# Nanobody design against an Azospirillum MurR/RpiR family transcriptional regulator

Target sequence: MRNNLSAESVDRAADLLAGARRIEFYGSGNSGTVAQDIQRRFFRLGIPTVAYSDAHVYFVSALSLAPGDAVVAVSSSGGTRDMLEAVQNALSSGAAVVAITRSGSPLAQLATVSLLADVAEDFDIHSPMTSRISHLVLGDILSIAVALRKGDALRERLERHKQALSRHPREQ

Starting nanobody (numbered sequentially, as is the target): EVQLVESGGGLVQAGGSLRLSCVASGITDDSPQYAWYRQPPGNERDWVATIKEEITFYADSVKGRFTVSRDNAKNTLYLQMNSLEPEDTATYYCWDVYNKIWGQGTLVTVSS

Predicted starting complex, target first:
Amino acid sequence: MRNNLSAESVDRAADLLAGARRIEFYGSGNSGTVAQDIQRRFFRLGIPTVAYSDAHVYFVSALSLAPGDAVVAVSSSGGTRDMLEAVQNALSSGAAVVAITRSGSPLAQLATVSLLADVAEDFDIHSPMTSRISHLVLGDILSIAVALRKGDALRERLERHKQALSRHPREQ
Amino acid sequence: EVQLVESGGGLVQAGGSLRLSCVASGITDDSPQYAWYRQPPGNERDWVATIKEEITFYADSVKGRFTVSRDNAKNTLYLQMNSLEPEDTATYYCWDVYNKIWGQGTLVTVSS
């Protein structure tokens, strides 16, 4: 029995993202909403991030990436042409790609590291929303893993910001 | 300390072949993905090929002529380049995607 998510894959994805110069989150349709929600969880982590849910936009944006950048690609099927082309563009620009998708998909094979979210086929047949929930949970796990890698440095930086704001009381 | 060192570049006539090597040293983590890039004179670095474990991907310009492979026992990445053309003239770099390390580069010159 395997749920196809491994601690090693999460660790590898978190290493890639924690050291990234910039992270772009891609997804279309329902996966676009998921990509935006996951991107929001990275808000506090000190890495420039953006989410794109329009395939024309993320296709073009991927061409402007560079080595050291990263993409998080969210796709339930992992087989859509637009996503595969955008990921190819990202790889050709030197970026790393973390996929959140189903095992055995073309996207899972193409990506640098994949977080695989397979649900029992009975659940997928009866509730496509189950894949979206699984992807959101993976996004939470990933954001926590990245936060832990930034660790004491991130905590210290956030505390300095709170102290600085507290030391500048508003004038009356 | 992790280093990537490319070798095998040189001067070759059009239609010829070269095999580039990239030796990784000091690596404590297995990288799941390596790539070859090339920088033609006066141009930006272009992607050539990627290997993820045993799965390979190629730029259209080199597909069918170049083959990327990896020998895990020697910690070495290879690029076999066949049917070389003058447009293949470039400095070739290996890139460790996971550890984010570039090699120093090896120059390939293809003469007509």
């Amino acid at each position: 029995m395997r749920n196809n998510l491994s601690a090693e894959s999460v660790d590898r994805a978190a290493d890639l993202l924690a050291g990234a110069r910039r992270i772009e989150f891609y997804g279309s349709g329902n996966s676009g909403t998921v990509a935006q929600d996951i991107q929001r969880r990275f808000f506090r982590l000190g890495i420039p991030t953006v989410a794109y849910s329009d395939a024309h936009v993320y296709f073009v944006s991927a061409l402007s990436l560079a080595p050291g950048d990263a993409v998080v690609a969210v796709s339930s099927s992992g087989g859509t042409r637009d996503m595969l082309e955008a990921v190819q563009n990202a790889l050709s620009s030197g970026a790393a790609v973390v996929a959140i998708t189903r095992s055995g998909s073309p996207l899972a094979q193409l990506a640098t590291v994949s977080l695989l979210a397979d649900v029992a086929e009975d659940f997928d047949i009866h509730s496509p929303m189950t894949s979206r929930i699984s992807h959101l949970v993976l996004g939470d796990i990933l954001s926590i893993a990245v936060a832990l890698r930034k660790g004491d440095a991130l905590r210290e930086r956030l505390e300095r910001h709170k102290q600085a704001l507290s030391r500048h009381p508003r004038e009356q | 300390e992790v280093q990537l060192v490319e070798s095998g570049g040189g001067l070759v006539q059009a239609g010829g072949s070269l095999r580039l090597s990239c030796v990784a040293s000091g690596i404590t983590d297995d990288s799941p993905q390596y790539a070859w890039y090339r920088q033609p004179p006066g141009n930006e670095r272009d992607w050539v090929a990627t290997i993820k474990e045993e799965i390979t991907f190629y730029a259209d310009s080199v597909k069918g002529r170049f083959t990327v492979s990896r020998d895990n026992a020697k910690n070495t990445l290879y690029l076999q380049m066949n049917s070389l053309e003058p447009e293949d003239t470039a400095t070739y770099y290996c890139w460790d995607v996971y550890n984010k390390i570039w090699g120093q580069g090896t120059l390939v010159t293809v003469s007509s």

All structures and binding effects here are computed predictions, and none has been tested by experiment.

## 1. F57L and K100R

In the starting nanobody, CDR2 residue F57 rests on target L110, and CDR3 residue K100 hydrogen-bonds to the target's L16 backbone. Editing both is predicted to improve binding, and this design becomes the running best. L57 lies against target Q88 and L91, while R100 keeps the hydrogen bond and also covers target G19. Either change in packing could explain the gain.

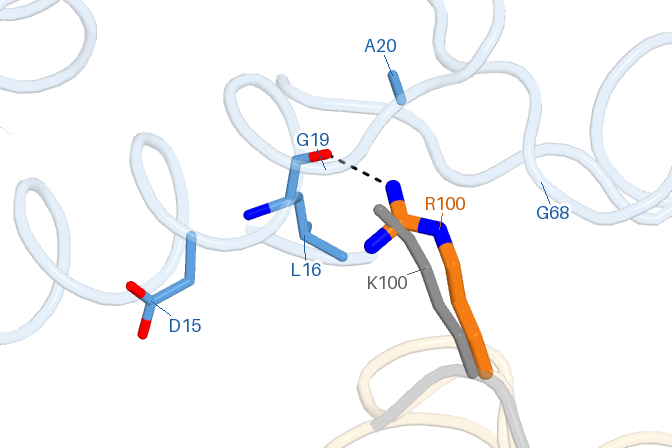
K100R beside target D15, L16 and G19, with the old side chain gray, the new one orange and the target blue. Each close-up shows one of several predicted models, with close polar atoms joined by dashes; the text follows the consensus of the predictions, so the two can differ.

## 2. V97E and R100F

These CDR3 edits replace V97, which touches target A96, and R100, which meets target L16 and G19. The design scores far below the running best, with no reliable pose. Glutamate may bury a charge, and phenylalanine cannot donate arginine's hydrogen bond, but the two effects cannot be separated.

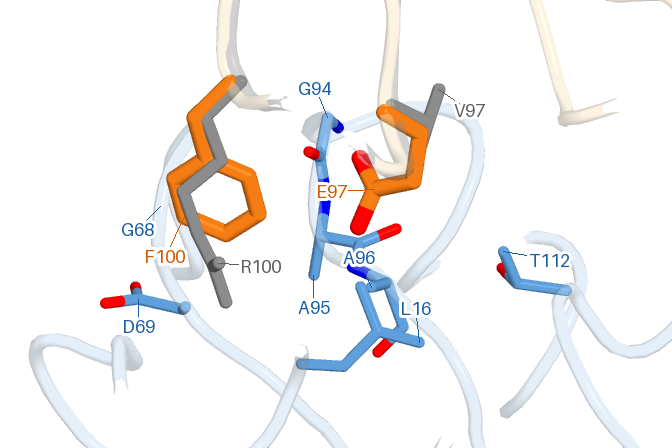
V97E and R100F overlaid on the earlier pose, near target L16, A96 and T112.

## 3. S31D and Q33M

In CDR1, S31 only grazes target R12, while Q33 contacts and hydrogen-bonds to target T112. The pair is predicted to bind better and is carried forward. M33 spans target L91 and T112, and D31 remains at the fringe of R12. The hydrogen bond from binder D30 to R12 disappears, while binder Y98 gains one to R12's backbone and reaches target V113. Methionine's extra nonpolar contact may help, though neither edit is tested alone.

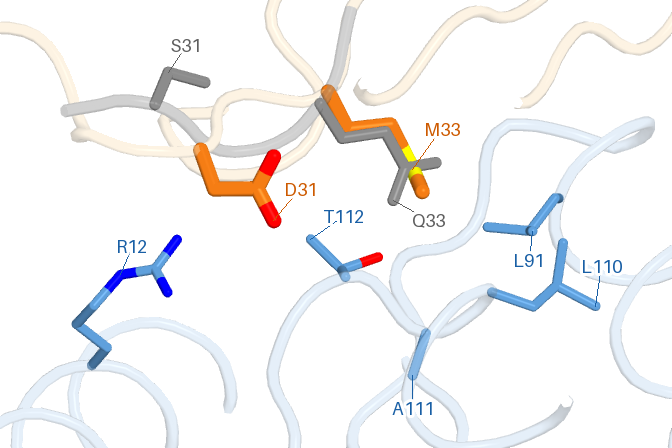
Q33M and S31D with target R12, L91 and T112.

## 4. K52T and Y98Q

CDR2 residue K52 bonds to the backbone of target Q109 and A111 and touches T112. CDR3 residue Y98 lies on target R12, L16 and V113. Replacing both is predicted to impair binding severely, and the model finds no dependable pose. Threonine probably lacks lysine's reach, and glutamine lacks a ring to pack with, so either could be responsible.

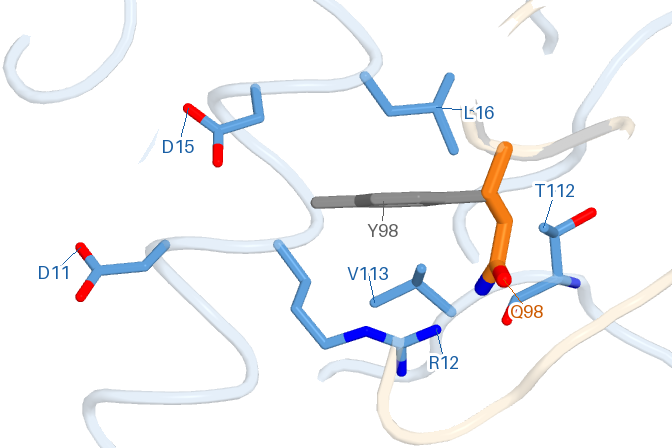
Y98Q overlaid on the earlier pose, near target R12, L16 and V113.

## 5. I55R and Y98F

I55, in CDR2, sits against target Q109 and L110, and the binder's Y98 hydrogen-bonds to the target's R12 backbone. This design scores far below the running best. R55 keeps the packing and adds a hydrogen bond to Q109. F98 also keeps its packing but loses the bond to R12, and binder K52 loses its bond to target A111. These modest shifts do not clearly explain so large a drop.

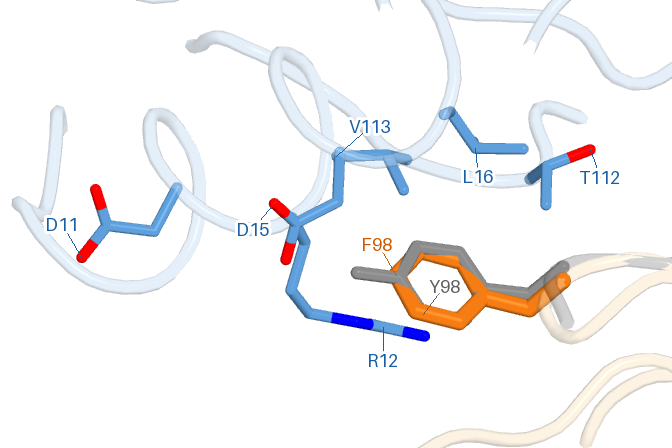
Y98F among target R12, D15, L16 and V113.

## 6. V97T and R100N

The binder's V97 touches target A96, and its R100 bonds to the target's L16 backbone while covering G19 and G68. With both edited, the design is predicted to bind much worse and has no credible pose. Threonine makes a nonpolar contact more polar, and asparagine may be too short to stand in for arginine.

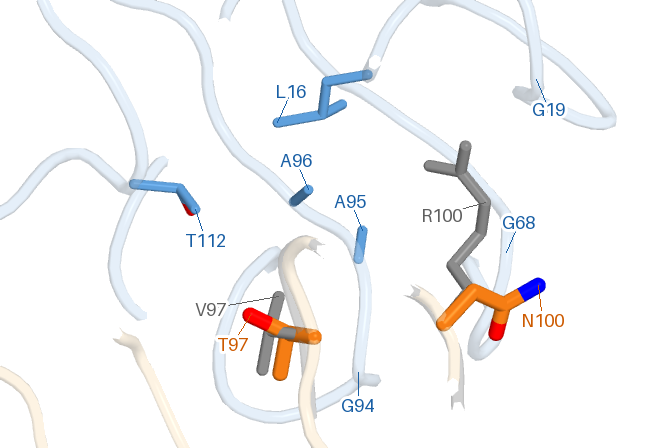
R100N and V97T overlaid on the earlier pose, near target L16, G19, G68 and A96.

## 7. R100K

This edit restores the starting lysine where the binder's R100 meets target L16, G19 and G68. It scores below the running best. K100 retains the L16 hydrogen bond and the G68 contact but leaves G19, and binder K52 loses its packing on target A111. Since the charge is unchanged, arginine's advantage probably comes from its broad, flat tip lying over the exposed glycine backbone.

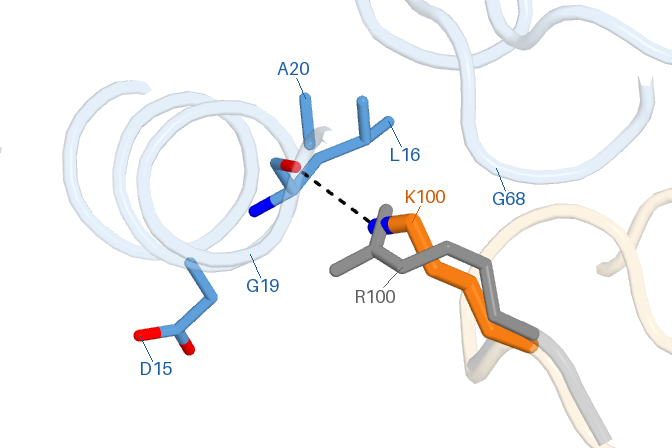
R100K with target L16, G19 and G68.

## 8. R100S

Serine now replaces the binder's R100, removing the long side chain that reaches target L16, G19 and G68. The edit is predicted to impair binding greatly, leaving no trustworthy pose. One edit is enough here, which suggests that this position needs a long, positively charged hydrogen-bond donor. Losing arginine could therefore account for designs 2 and 6 as well.

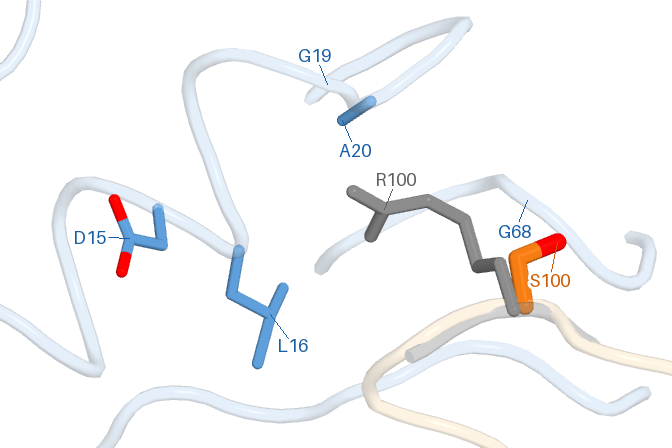
R100S overlaid on the earlier pose, near target L16, G19 and G68.

## 9. V97Y

The binder's V97, whose only partner is target A96, becomes tyrosine. The design scores far above the running best and takes its place. Y97 stretches across target L91, G94, A95 and A96 and hydrogen-bonds to the L91 backbone. Binder Y37 and W95 gain bonds to the backbone of target S92 and G94, respectively, while binder Y98 loses its bond to target R12. The small target residues here appear to leave room that a ring fills and valine cannot.

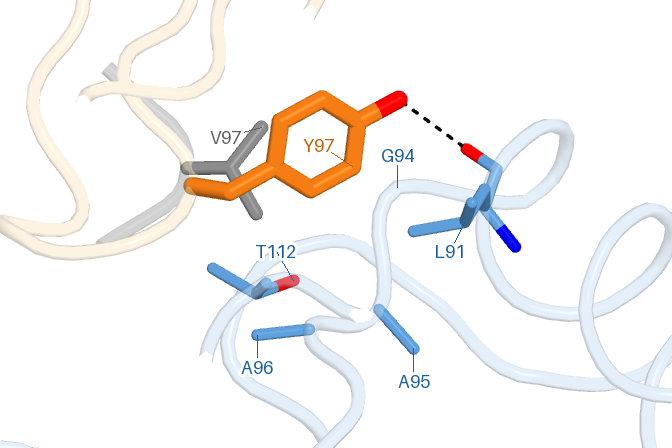
V97Y against target L91, G94, A95 and A96.

## 10. L57F and R100A

Binder L57, which contacts target Q88, L91 and L110, reverts to phenylalanine, and R100 is trimmed back from target L16, G19 and G68. The design is predicted to bind far worse, and its pose is uncertain. The starting nanobody accommodates F57, so the likelier cause is alanine, which is even shorter than serine.

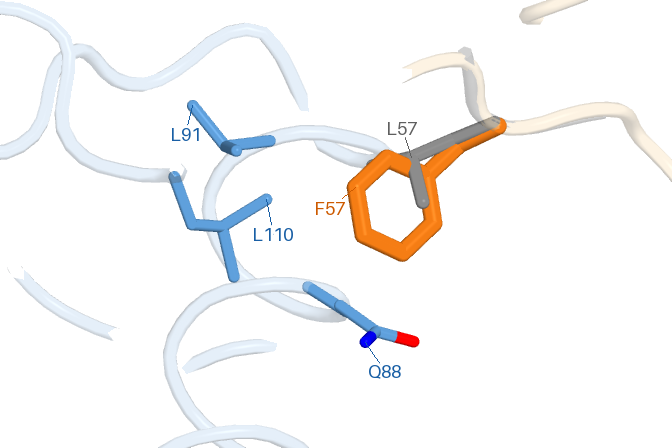
L57F overlaid on the earlier pose, near target Q88, L91 and L110.

## 11. Y97N

Asparagine replaces the binder tyrosine that covers target L91 and G94 through A96. The result scores below the running best. N97 hydrogen-bonds to target T112 and the A95 backbone, but packs only against A96. Binder W95 and D31 lose their bonds to target G94 and R12, respectively. The new polar contacts apparently do not make up for the ring's coverage.

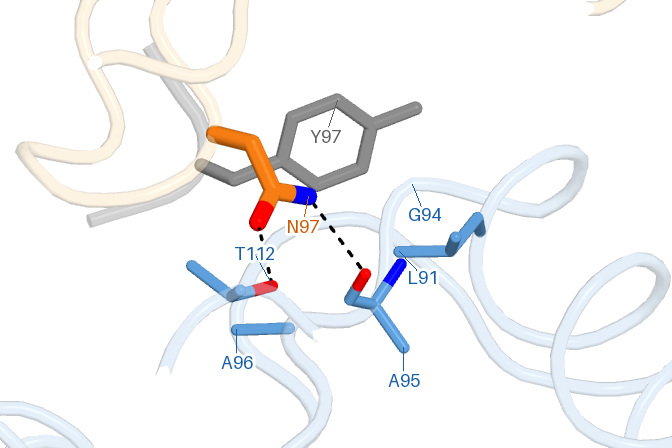
Y97N with target L91, A95, A96 and T112.

## 12. E53N and N99R

Neither E53 in CDR2 nor N99 in CDR3 has a lasting contact with the target. Editing them leaves predicted binding about the same, and the running best stays. The new side chains also find no steady partner, though binder D31 loses its backbone bond to target R12. The added positive charge probably sits too far from the target to matter.

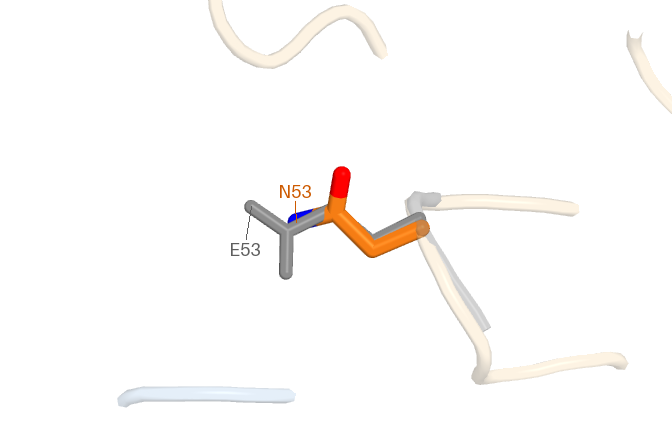
E53N, with no target residue near enough to draw.

## 13. Y98F

In the running best, Y98 lies on target R12, L16 and V113 and hydrogen-bonds to D15. Removing its hydroxyl gives a roughly level score, and the edit is not kept. F98 stays on R12 and L16 but loses D15 and V113, so those contacts seem dispensable. This points toward I55R as the cause in design 5, although that design lacks Y97.

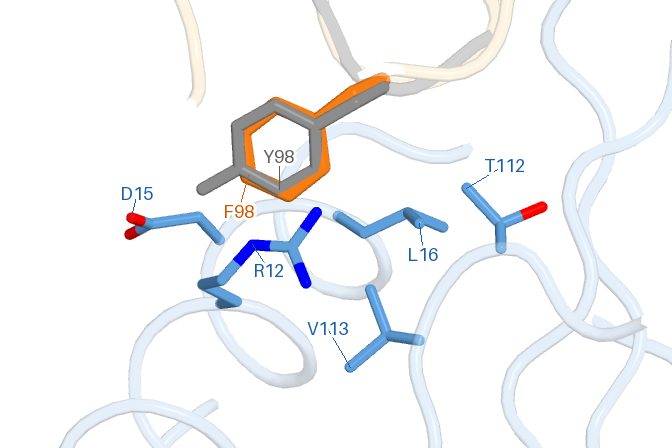
Y98F beside target R12, D15, L16 and V113.

## 14. L57S

The binder's L57 nestles against target Q88, L91 and L110. Serine in its place is predicted to impair binding. S57 hydrogen-bonds to Q88 but gives up all of that packing. A patch with two leucines probably favors a nonpolar partner over a small polar one.

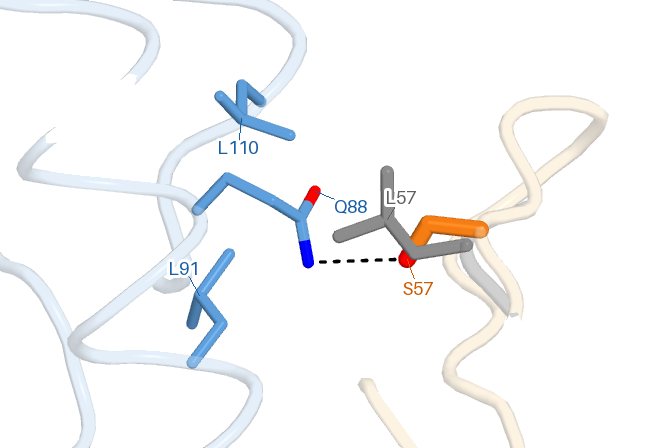
L57S facing target Q88, L91 and L110.

## 15. K52Y and Y98H

Binder K52 donates a hydrogen bond to the target's A111 backbone, and binder Y98 contacts target R12, D15, L16 and V113. The double edit scores far below the running best and yields no convincing pose. A rigid tyrosine may not fit where lysine reaches the backbone, but histidine's smaller ring could also contribute.

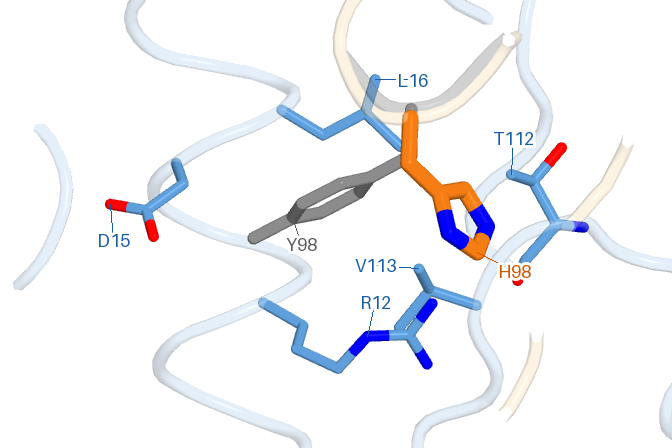
Y98H overlaid on the earlier pose, near target R12, D15, L16 and V113.

## 16. I55L and Y97I

Binder I55 touches target Q109, and binder Y97 spans target L91 and G94 through A96. Changing both is predicted to make binding much worse. L55 shifts to target L110, while I97 touches only A96, as valine did. Losing the ring and its backbone bond is a plausible cause, though I55L may share in the drop.

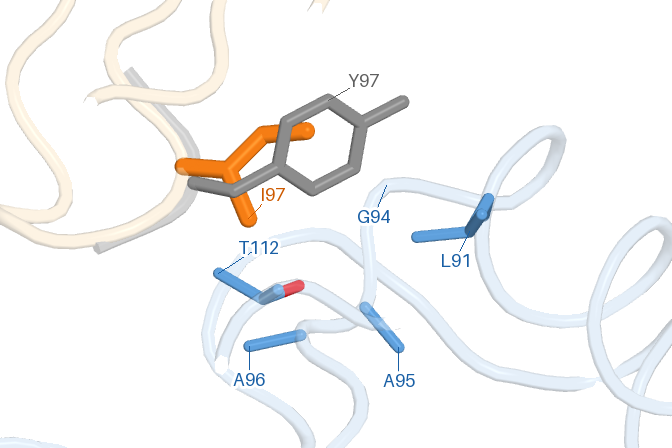
Y97I with target L91, G94, A95 and A96.

## 17. Y98H

Histidine alone replaces the binder's Y98, the partner of target R12, D15, L16 and V113. The design scores about level with the running best, which is retained. H98 exchanges those contacts for one with target T112, and binder D31 loses its bond to target R12. Position 98 thus appears tolerant, making K52Y the likely source of the drop in design 15.

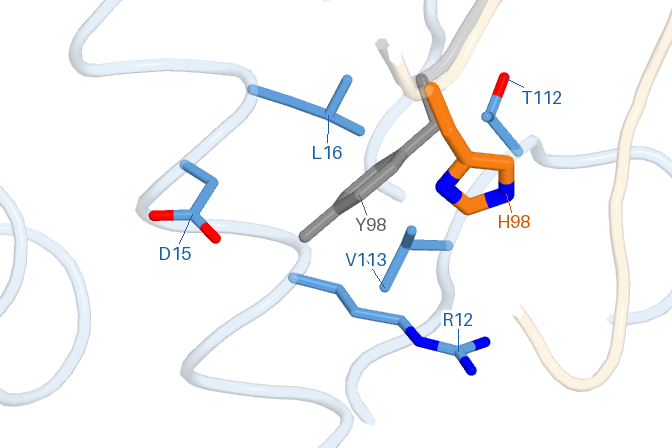
Y98H near target R12, L16, T112 and V113.

## 18. M33D and R100L

The binder's M33 rests on target L91 and T112, and its R100 meets target L16, G19 and G68. This pair is predicted to bind far worse, with no settled pose. Aspartate puts a charge beside a leucine of the target, while L100 cannot supply the side-chain hydrogen bond. Either change could be enough.

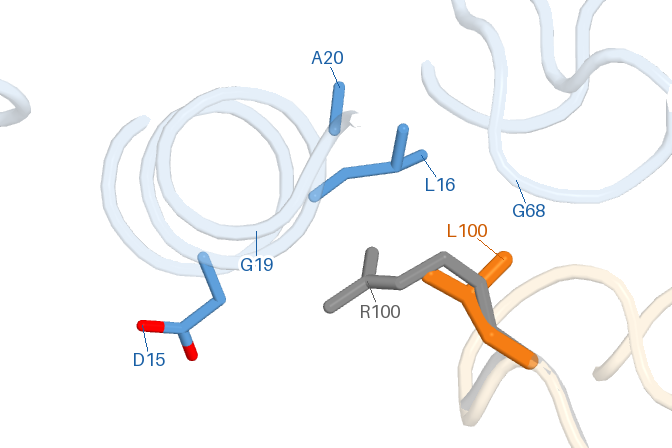
R100L overlaid on the earlier pose, near target L16, G19 and G68.

## The best design

Design 9 is the best overall, carrying S31D, Q33M, F57L, V97Y and K100R. It scores far above the starting nanobody, and its modeled interface is confident.

Final sequence: EVQLVESGGGLVQAGGSLRLSCVASGITDDDPMYAWYRQPPGNERDWVATIKEEITLYADSVKGRFTVSRDNAKNTLYLQMNSLEPEDTATYYCWDYYNRIWGQGTLVTVSS

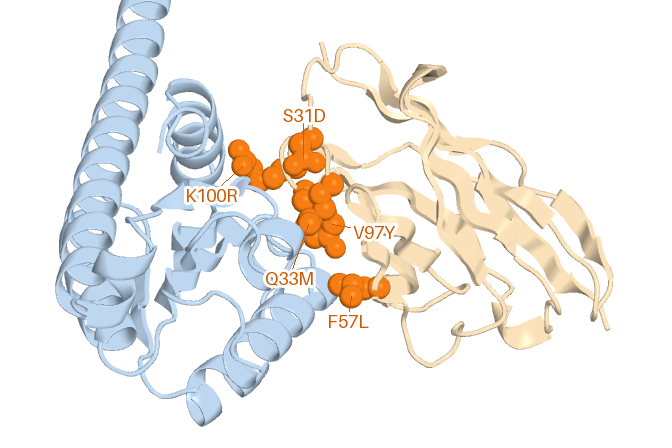
The final complex, with the target pale blue, the binder pale orange and the changed side chains as orange spheres.

## What this target wants from a binder

The predictions favor side chains that lie over the target's small residues and hydrogen-bond to its exposed backbone. The clearest cases are tyrosine at binder position 97, covering target L91 and G94 through A96, and arginine at 100, reaching target L16, G19 and G68. Lysine at 100 scores lower, and every design with an uncharged residue there loses its pose.

Around target L91, the models favor nonpolar packing from binder L57 and, less certainly, M33. Binder K52 and I55 appear worth keeping, though they are only edited in pairs. Position 98 accepts phenylalanine or histidine, and the edits at 53 and 99 together make little difference. The main things to avoid are shortening the side chain at 100 and trading broad packing at 57 or 97 for a small residue's hydrogen bonds.